Mutating an antibody Fv against a bacterial thioredoxin

The surface this antibody covers is a mix of helix, a short piece of strand and loops with exposed backbone. It belongs to the target, a bacterial thiol-disulfide isomerase/thioredoxin. Every structure and change in binding described here comes from computation, and none was measured.

Target sequence: MKDIKVLGSGCANCKTTLKLIEEVAQARGVAINLEKVDDMAAILGYGVMSTPGVVIDGKVVHAGGVPDRRKVEAWLA

Starting antibody: VH: QVQLVQSGAEVKKPGASVKVSCKAFGYTFTLSYMHWVRQAPGQGLEWVGWIVPYNGKTKYAQKFQGRVTMTRDTSISTAYMELSRLRSDDTAVYYCARLPIDDDDYDNVVWGQGTMVTVSS VL: DIQMTQSPSSVSASVGDRVTIACRASQDIYNVLNWYQQRPGKAPQLLIYAADNLHSGVPSRFSGSGSGTDFTLTINSLQPEDFATYYCQQSYGQISTFGGGTKLEIK

A model of the two together, with the target as the first chain:
Amino acid sequence: MKDIKVLGSGCANCKTTLKLIEEVAQARGVAINLEKVDDMAAILGYGVMSTPGVVIDGKVVHAGGVPDRRKVEAWLA
Amino acid sequence: QVQLVQSGAEVKKPGASVKVSCKAFGYTFTLSYMHWVRQAPGQGLEWVGWIVPYNGKTKYAQKFQGRVTMTRDTSISTAYMELSRLRSDDTAVYYCARLPIDDDDYDNVVWGQGTMVTVSS
Amino acid sequence: DIQMTQSPSSVSASVGDRVTIACRASQDIYNVLNWYQQRPGKAPQLLIYAADNLHSGVPSRFSGSGSGTDFTLTINSLQPEDFATYYCQQSYGQISTFGGGTKLEIK
């Protein structure tokens, strides 16, 4: 089970990214622990300069703009 | 209302160090990146790095690794950039800038006025 | 570090012209690209953020486009006050870089 964090203070792209990750995980039958991180001090602690950020098992894998579906599919392979 | 005010111009000899300050007004200093950017006379903008004032975490451009140190004093909302072992090609205007991380916060982009650092023998 | 290649390095144009400035990233930066205008002796001023969003108070003759690795800034109906140098900046990930700049000279 992957621990996935979406970093963002409630922007539209952050919400879209959360929804996309949920949809791909459901479509592939992959169990995930998905958390929204909207505390600014925590977001800054990851060192991403643009949101949404995506952190998987402690590693920043995406830092700005809505990830395309193919990228999300690769994360959940 | 949101403002960054930098320290005054500096003249240094090669081999010395310089420390530029940037005092923030009108926003929550600890919850935003502070970026440093320099510009040599007649040249382009060059990103130096950022600091997170909340915890002091930094990231530097590879070119400046080992020569730059960014610090802050949260009690006076002030960021600092120190550049050591100065050379003549470090002569530049040094800017601090608050750059937001969310698309909906870009109305709060602020640049300091710049600090001229001249390195000459 | 992600390299940003900006072209042309300079351009001369007349008032009323359409000018296009390009920026290419060495890897996918999605839409995380800003455009700045810098007048001589002044700090840079934000024009465009997130590739195509016009910053408050910027005239509508400025527009941005692109995503991934290829980006453009377009100035329609060039005005005398548009004499300046223009920079792109990527801020994807944890390291930022600027393009080399484009000096726009008015004929």

Numbering runs sequentially along each chain. Antibody residues are marked heavy-chain or light-chain, and all others are the target's. Each round tests a mutation on the running best.

Q: Heavy-chain Y33 in CDR-H1 touches L44 and M49 and hydrogen-bonds to the backbone of G47 and V48. Is Y33L expected to increase affinity?

A: Yes, an increase is expected, and this design becomes the running best. Leucine gives up the hydrogen bonds but still meets L44 and M49, while light-chain Q94 gains a bond to the G47 backbone. A compact hydrophobic side chain may fit better between these nonpolar residues.

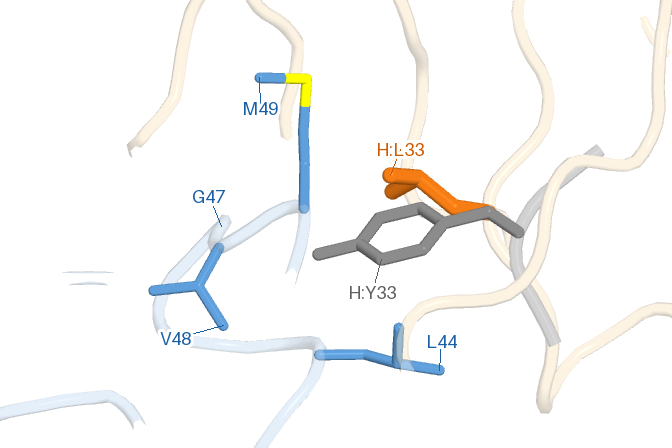
Heavy-chain Y33L, with the old side chain gray, the new one orange, and target residues L44, G47, V48 and M49 blue. These views use one predicted model apiece and draw its polar contacts as dashes; the description keeps to bonds found in a majority of the models.

Q: Light-chain Y30 in CDR-L1 rests against H62, V66 and P67. Any binding penalty from Y30W?

A: Yes, a large predicted penalty. Tryptophan lies against G65 and V66, leaving H62 and P67. Its larger ring system probably cannot settle where tyrosine sits.

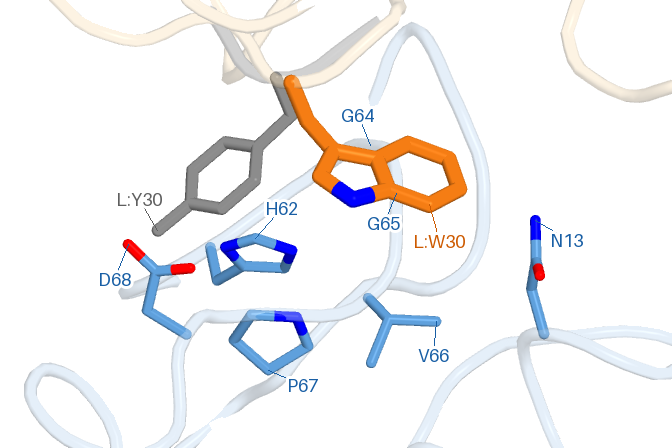
Light-chain Y30W with H62, G65, V66 and P67.

Q: Heavy-chain V52 in CDR-H2 touches L44. I only have budget for variants that improve binding. Does V52I qualify?

A: It doesn't; predicted binding goes down. Isoleucine still reaches L44, but heavy-chain K57 loses its hold on G45 and G47, and heavy-chain I101 leaves M49. The added bulk may displace neighbouring contacts.

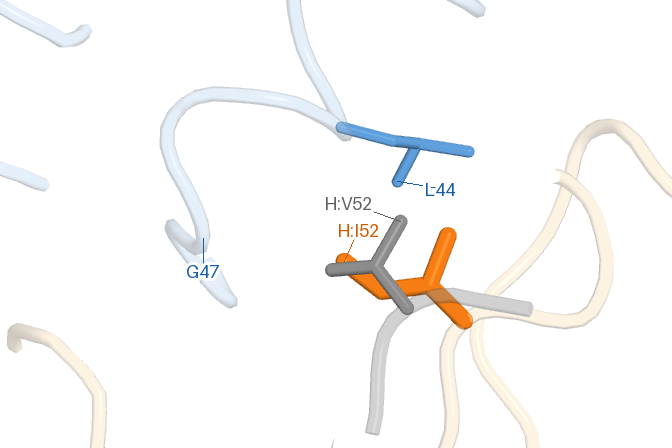
Heavy-chain V52I with L44 and G47.

Q: Light-chain Q94 in CDR-L3 hydrogen-bonds to the backbone of Y46 and G47. Should we expect Q94L to raise affinity?

A: No; a large decrease is expected. Leucine only grazes G47 and M49. Its side chain cannot form hydrogen bonds, which likely leaves the target backbone short of a partner.

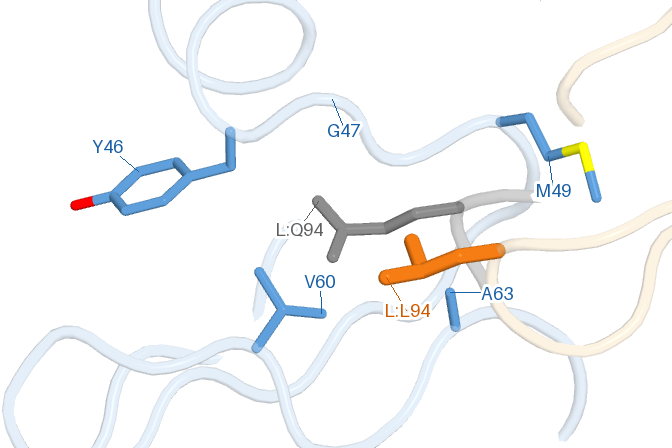
Light-chain Q94L with Y46, G47 and M49.

Q: Heavy-chain L31 in CDR-H1 lies against the helix residues M40 and A41. Does L31K carry a binding penalty?

A: Yes, a penalty is predicted. Lysine merely brushes M40 and L44, and heavy-chain I101 loses a hydrogen bond to T51. A charged side chain seems poorly suited to this nonpolar patch.

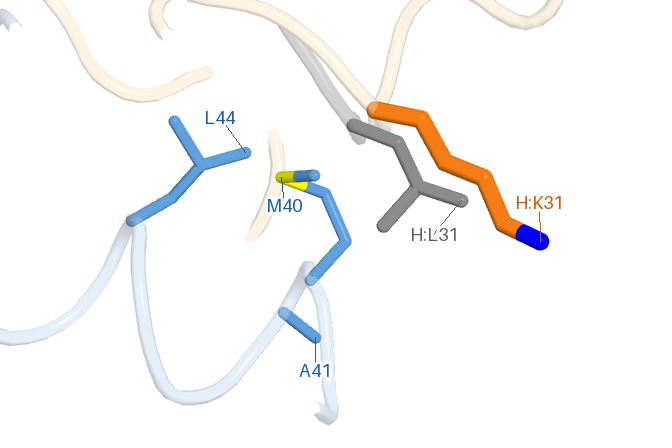
Heavy-chain L31K with M40, A41 and L44.

Q: Heavy-chain S32 in CDR-H1 makes only faint contact with L44. If I can fund only improvements, does S32G qualify?

A: It doesn't; modelled binding falls. Glycine is just as peripheral, but neighbouring heavy-chain L33 comes away from L44. Glycine's flexibility may loosen the loop.

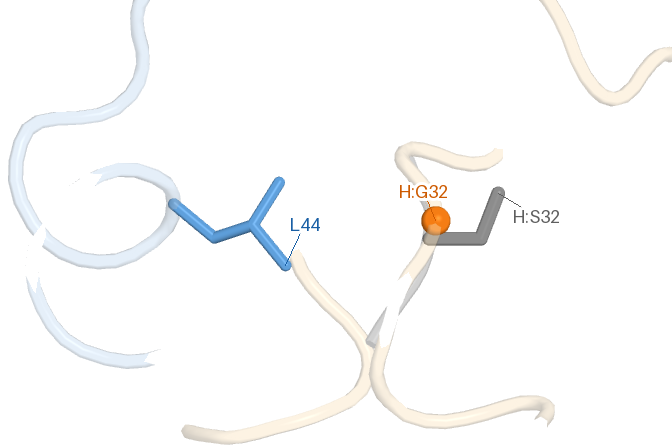
Heavy-chain S32G with L44.

Q: Light-chain Q94 offers its amide to the backbone of Y46 and G47. Is Q94M expected to increase affinity?

A: No; a steep drop is expected. Methionine skims G47 and M49 without those hydrogen bonds. It is about as long as glutamine, so the amide is probably what matters.

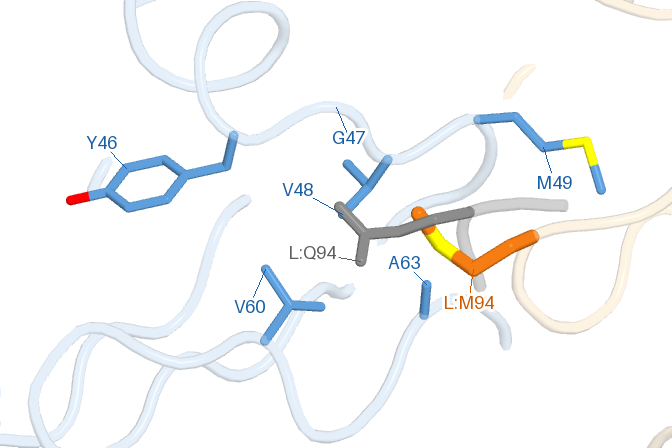
Light-chain Q94M with Y46, G47 and M49.

Q: The ring of light-chain Y30 covers H62, V66 and P67. Any binding penalty from Y30G?

A: Yes, the prediction shows a penalty. Glycine makes no lasting contact with the target, so the likely cost is losing the ring with nothing in exchange.

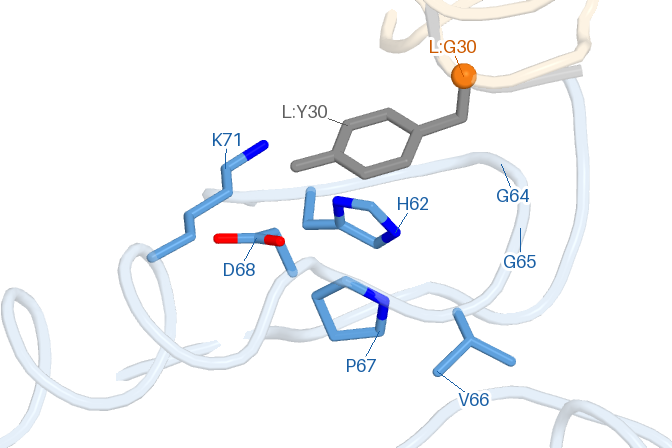
Light-chain Y30G with H62, V66 and P67.

Q: Light-chain Y92 in CDR-L3 hydrogen-bonds to H62 and K71 and lies along H62, A63 and G64. Does Y92T belong in a budget reserved for better binders?

A: It doesn't; computed binding goes down. Threonine loses those bonds and only lightly touches M49 and A63. It appears too short to carry its hydroxyl to the same partners.

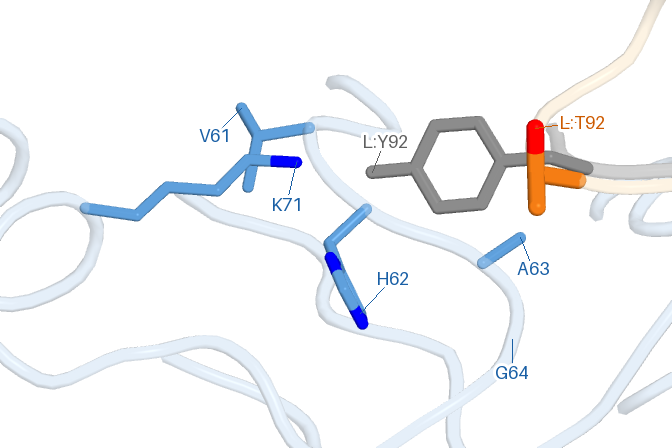
Light-chain Y92T with H62, A63, G64 and K71.

Q: Light-chain S96 in CDR-L3 sits against M49. Is higher affinity expected from S96T?

A: No; a decrease is expected. Threonine keeps the M49 contact, but heavy-chain K57 slips from G47 and heavy-chain I101 sits less closely against T51. There may be little room for an extra methyl group.

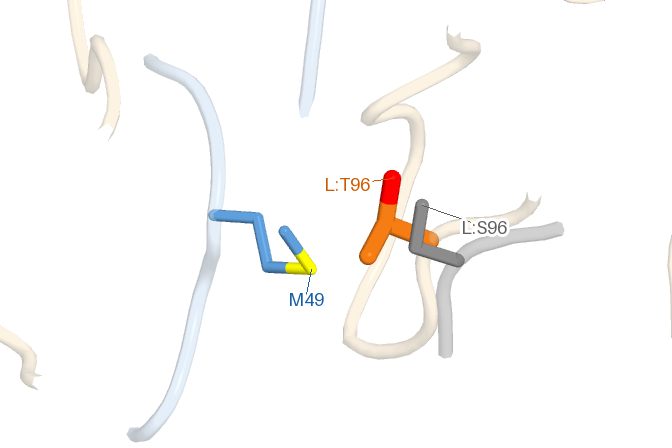
Light-chain S96T with M49.

Q: Light-chain Y30 meets H62, V66 and P67 without hydrogen-bonding to them. Any binding penalty from Y30N?

A: None; it's a predicted bonus, and Y30N joins the running best. Asparagine touches H62 and hydrogen-bonds to the backbone of G64 and V66. Light-chain D28 also no longer sits near D68, another negative charge. The new bonds, perhaps helped by reduced repulsion, seem to outweigh the lost ring.

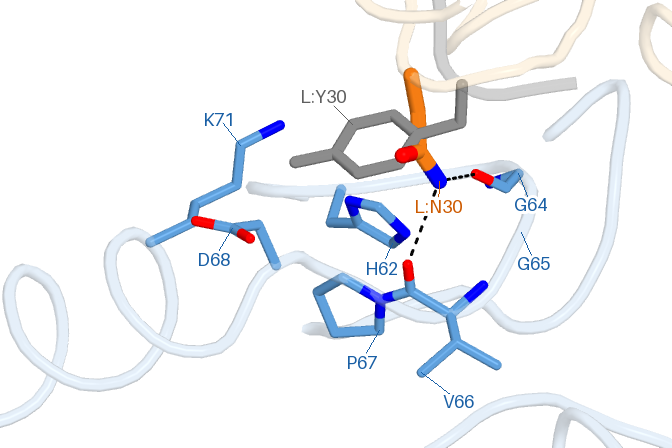
Light-chain Y30N with H62, G64, V66 and D68.

Q: Heavy-chain D103 in CDR-H3 just brushes N13. I can only pay for improved binding. Does D103L qualify?

A: It qualifies; predicted binding goes up, and D103L is carried forward. Leucine also only brushes N13, so the contacts do not explain the gain.

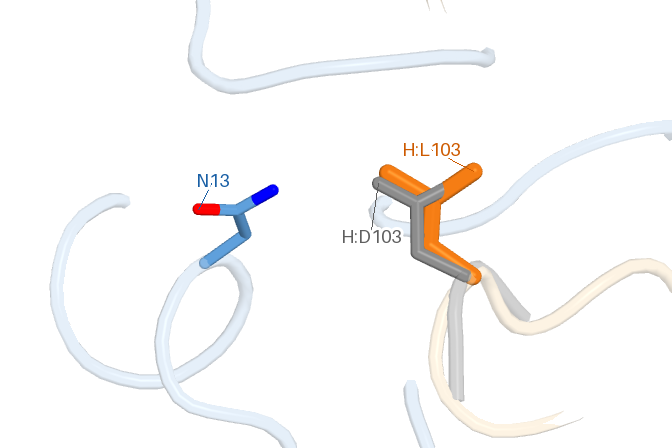
Heavy-chain D103L with N13.

Q: Heavy-chain I101 in CDR-H3 nestles among M40, I43, L44, M49 and T51, and its backbone hydrogen-bonds to T51. Is I101F expected to increase affinity?

A: No; a decrease is expected. Phenylalanine keeps most of those neighbours and adds S50, but loses I43 and the bonds to T51. Heavy-chain D102 switches its hydrogen bond from S9 to T51. The ring probably pushes the loop out of register.

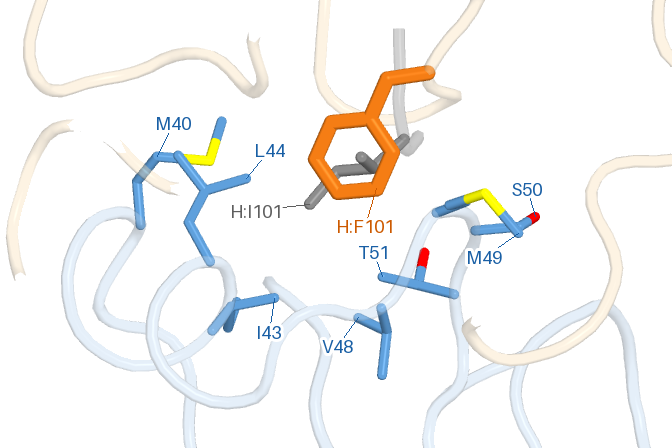
Heavy-chain I101F with M40, I43, L44, M49, S50 and T51.

Q: Light-chain S91 in CDR-L3 borders M49. Is there a binding penalty from S91I?

A: None is predicted, and no bonus either, so serine stays. Isoleucine still touches M49 and its backbone gains a hydrogen bond to S50. An added contact need not mean a better design.

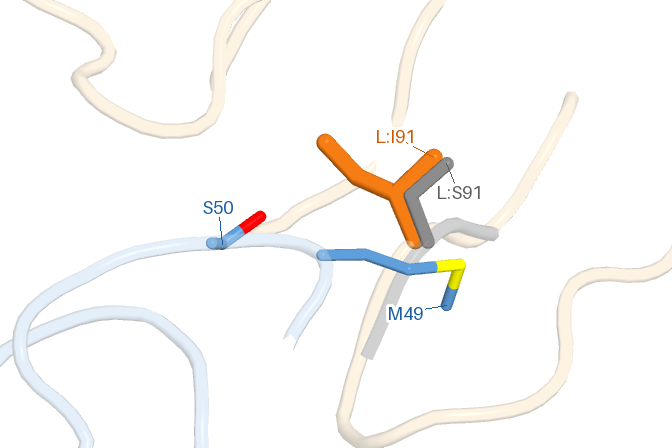
Light-chain S91I with M49 and S50.

Q: Heavy-chain P100 in CDR-H3 hardly reaches M49. With funds only for improvements, does P100A make the cut?

A: It doesn't; predicted binding declines. Alanine's contact is equally faint, while light-chain S91 and light-chain Y92 gain contacts, which does not explain the loss. Proline may help hold the loop's shape.

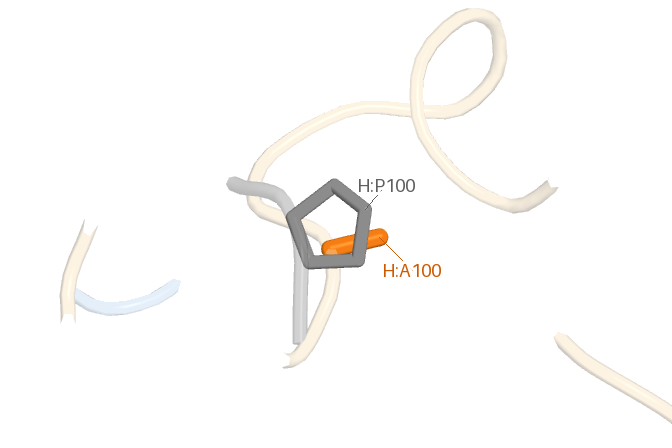
Heavy-chain P100A, with no target residue close enough to draw.

Q: Heavy-chain I101 spans the hydrophobic patch of M40, I43, L44 and M49 while bonding to T51. Should I101V increase affinity?

A: No; little or no change is expected, and isoleucine stays. Valine loses I43 but keeps the other contacts, including the bonds to T51. Since phenylalanine loses both, those bonds look more important than reaching I43.

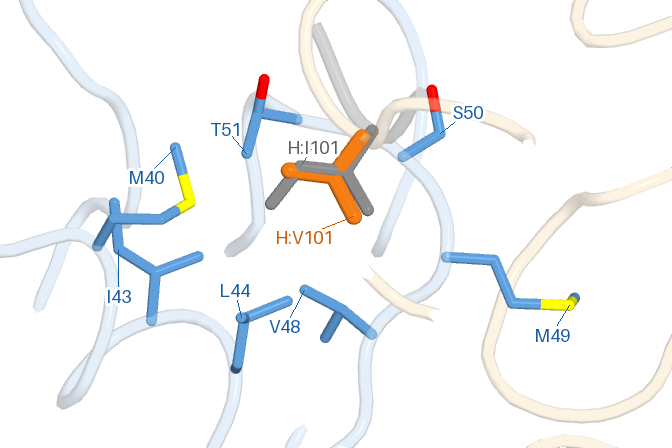
Heavy-chain I101V with M40, I43, L44, M49 and T51.

Q: Heavy-chain L33, introduced in the first round, touches L44 and M49. Any binding penalty from L33G?

A: Yes, a computed penalty. Glycine retains only a trace of contact with L44, although heavy-chain W50 picks up V48. The position seems to need some hydrophobic bulk, with leucine fitting better than tyrosine.

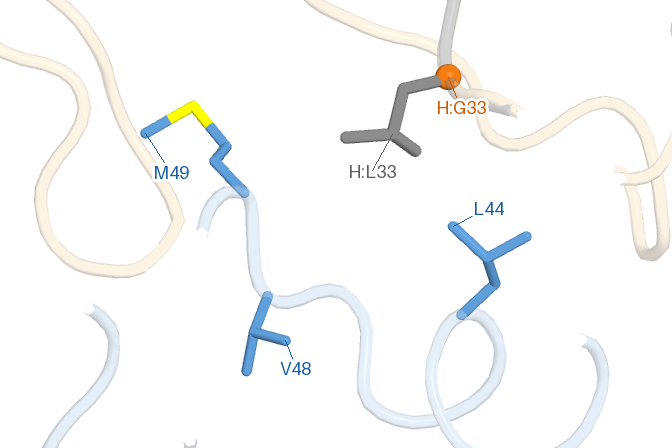
Heavy-chain L33G with L44, V48 and M49.

The best design overall combines heavy-chain Y33L, light-chain Y30N and heavy-chain D103L. It is predicted to bind far better than the start, and its interface is modelled with confidence.

Final antibody: VH: QVQLVQSGAEVKKPGASVKVSCKAFGYTFTLSLMHWVRQAPGQGLEWVGWIVPYNGKTKYAQKFQGRVTMTRDTSISTAYMELSRLRSDDTAVYYCARLPIDLDDYDNVVWGQGTMVTVSS VL: DIQMTQSPSSVSASVGDRVTIACRASQDINNVLNWYQQRPGKAPQLLIYAADNLHSGVPSRFSGSGSGTDFTLTINSLQPEDFATYYCQQSYGQISTFGGGTKLEIK

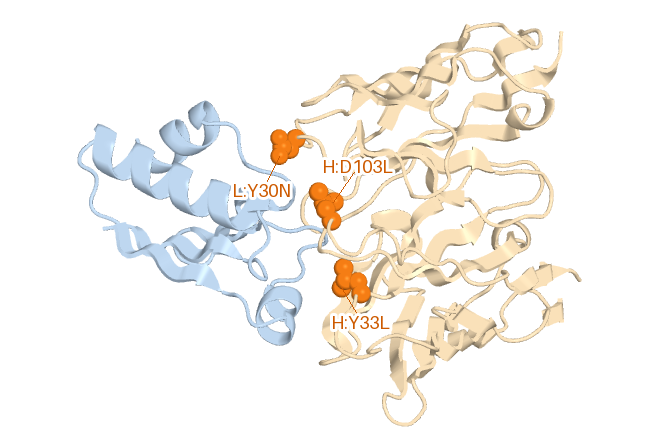
The final complex, with the target pale blue, the antibody pale orange and the mutated side chains as orange spheres.

What does this target want from a binder? Over M40, A41, L44 and M49, the predictions favor moderately sized hydrophobic side chains: leucine at heavy-chain 31 and 33, valine at heavy-chain 52, and isoleucine or valine at heavy-chain 101, whose backbone pairs with T51. Heavy-chain H35 and heavy-chain W50 also surround M49, and light-chain G93 pairs with the backbone of M49 and A63, though no round tests these positions.

Along the exposed target backbone, the predictions favor amides, with glutamine at light-chain 94 for Y46 and G47 and asparagine at light-chain 30 for G64 and V66. They also prefer tyrosine at light-chain 92, which reaches H62 and K71, and, for unclear reasons, leucine over aspartate at heavy-chain 103.

The predictions argue most strongly against leucine or methionine at light-chain 94 and tryptophan at light-chain 30. They also discourage extra bulk at heavy-chain 52, heavy-chain 101 and light-chain 96, lysine at heavy-chain 31, and glycine at heavy-chain 33 or light-chain 30. They favor keeping heavy-chain S32 and heavy-chain P100, which scarcely meet the target but may shape the loops that do.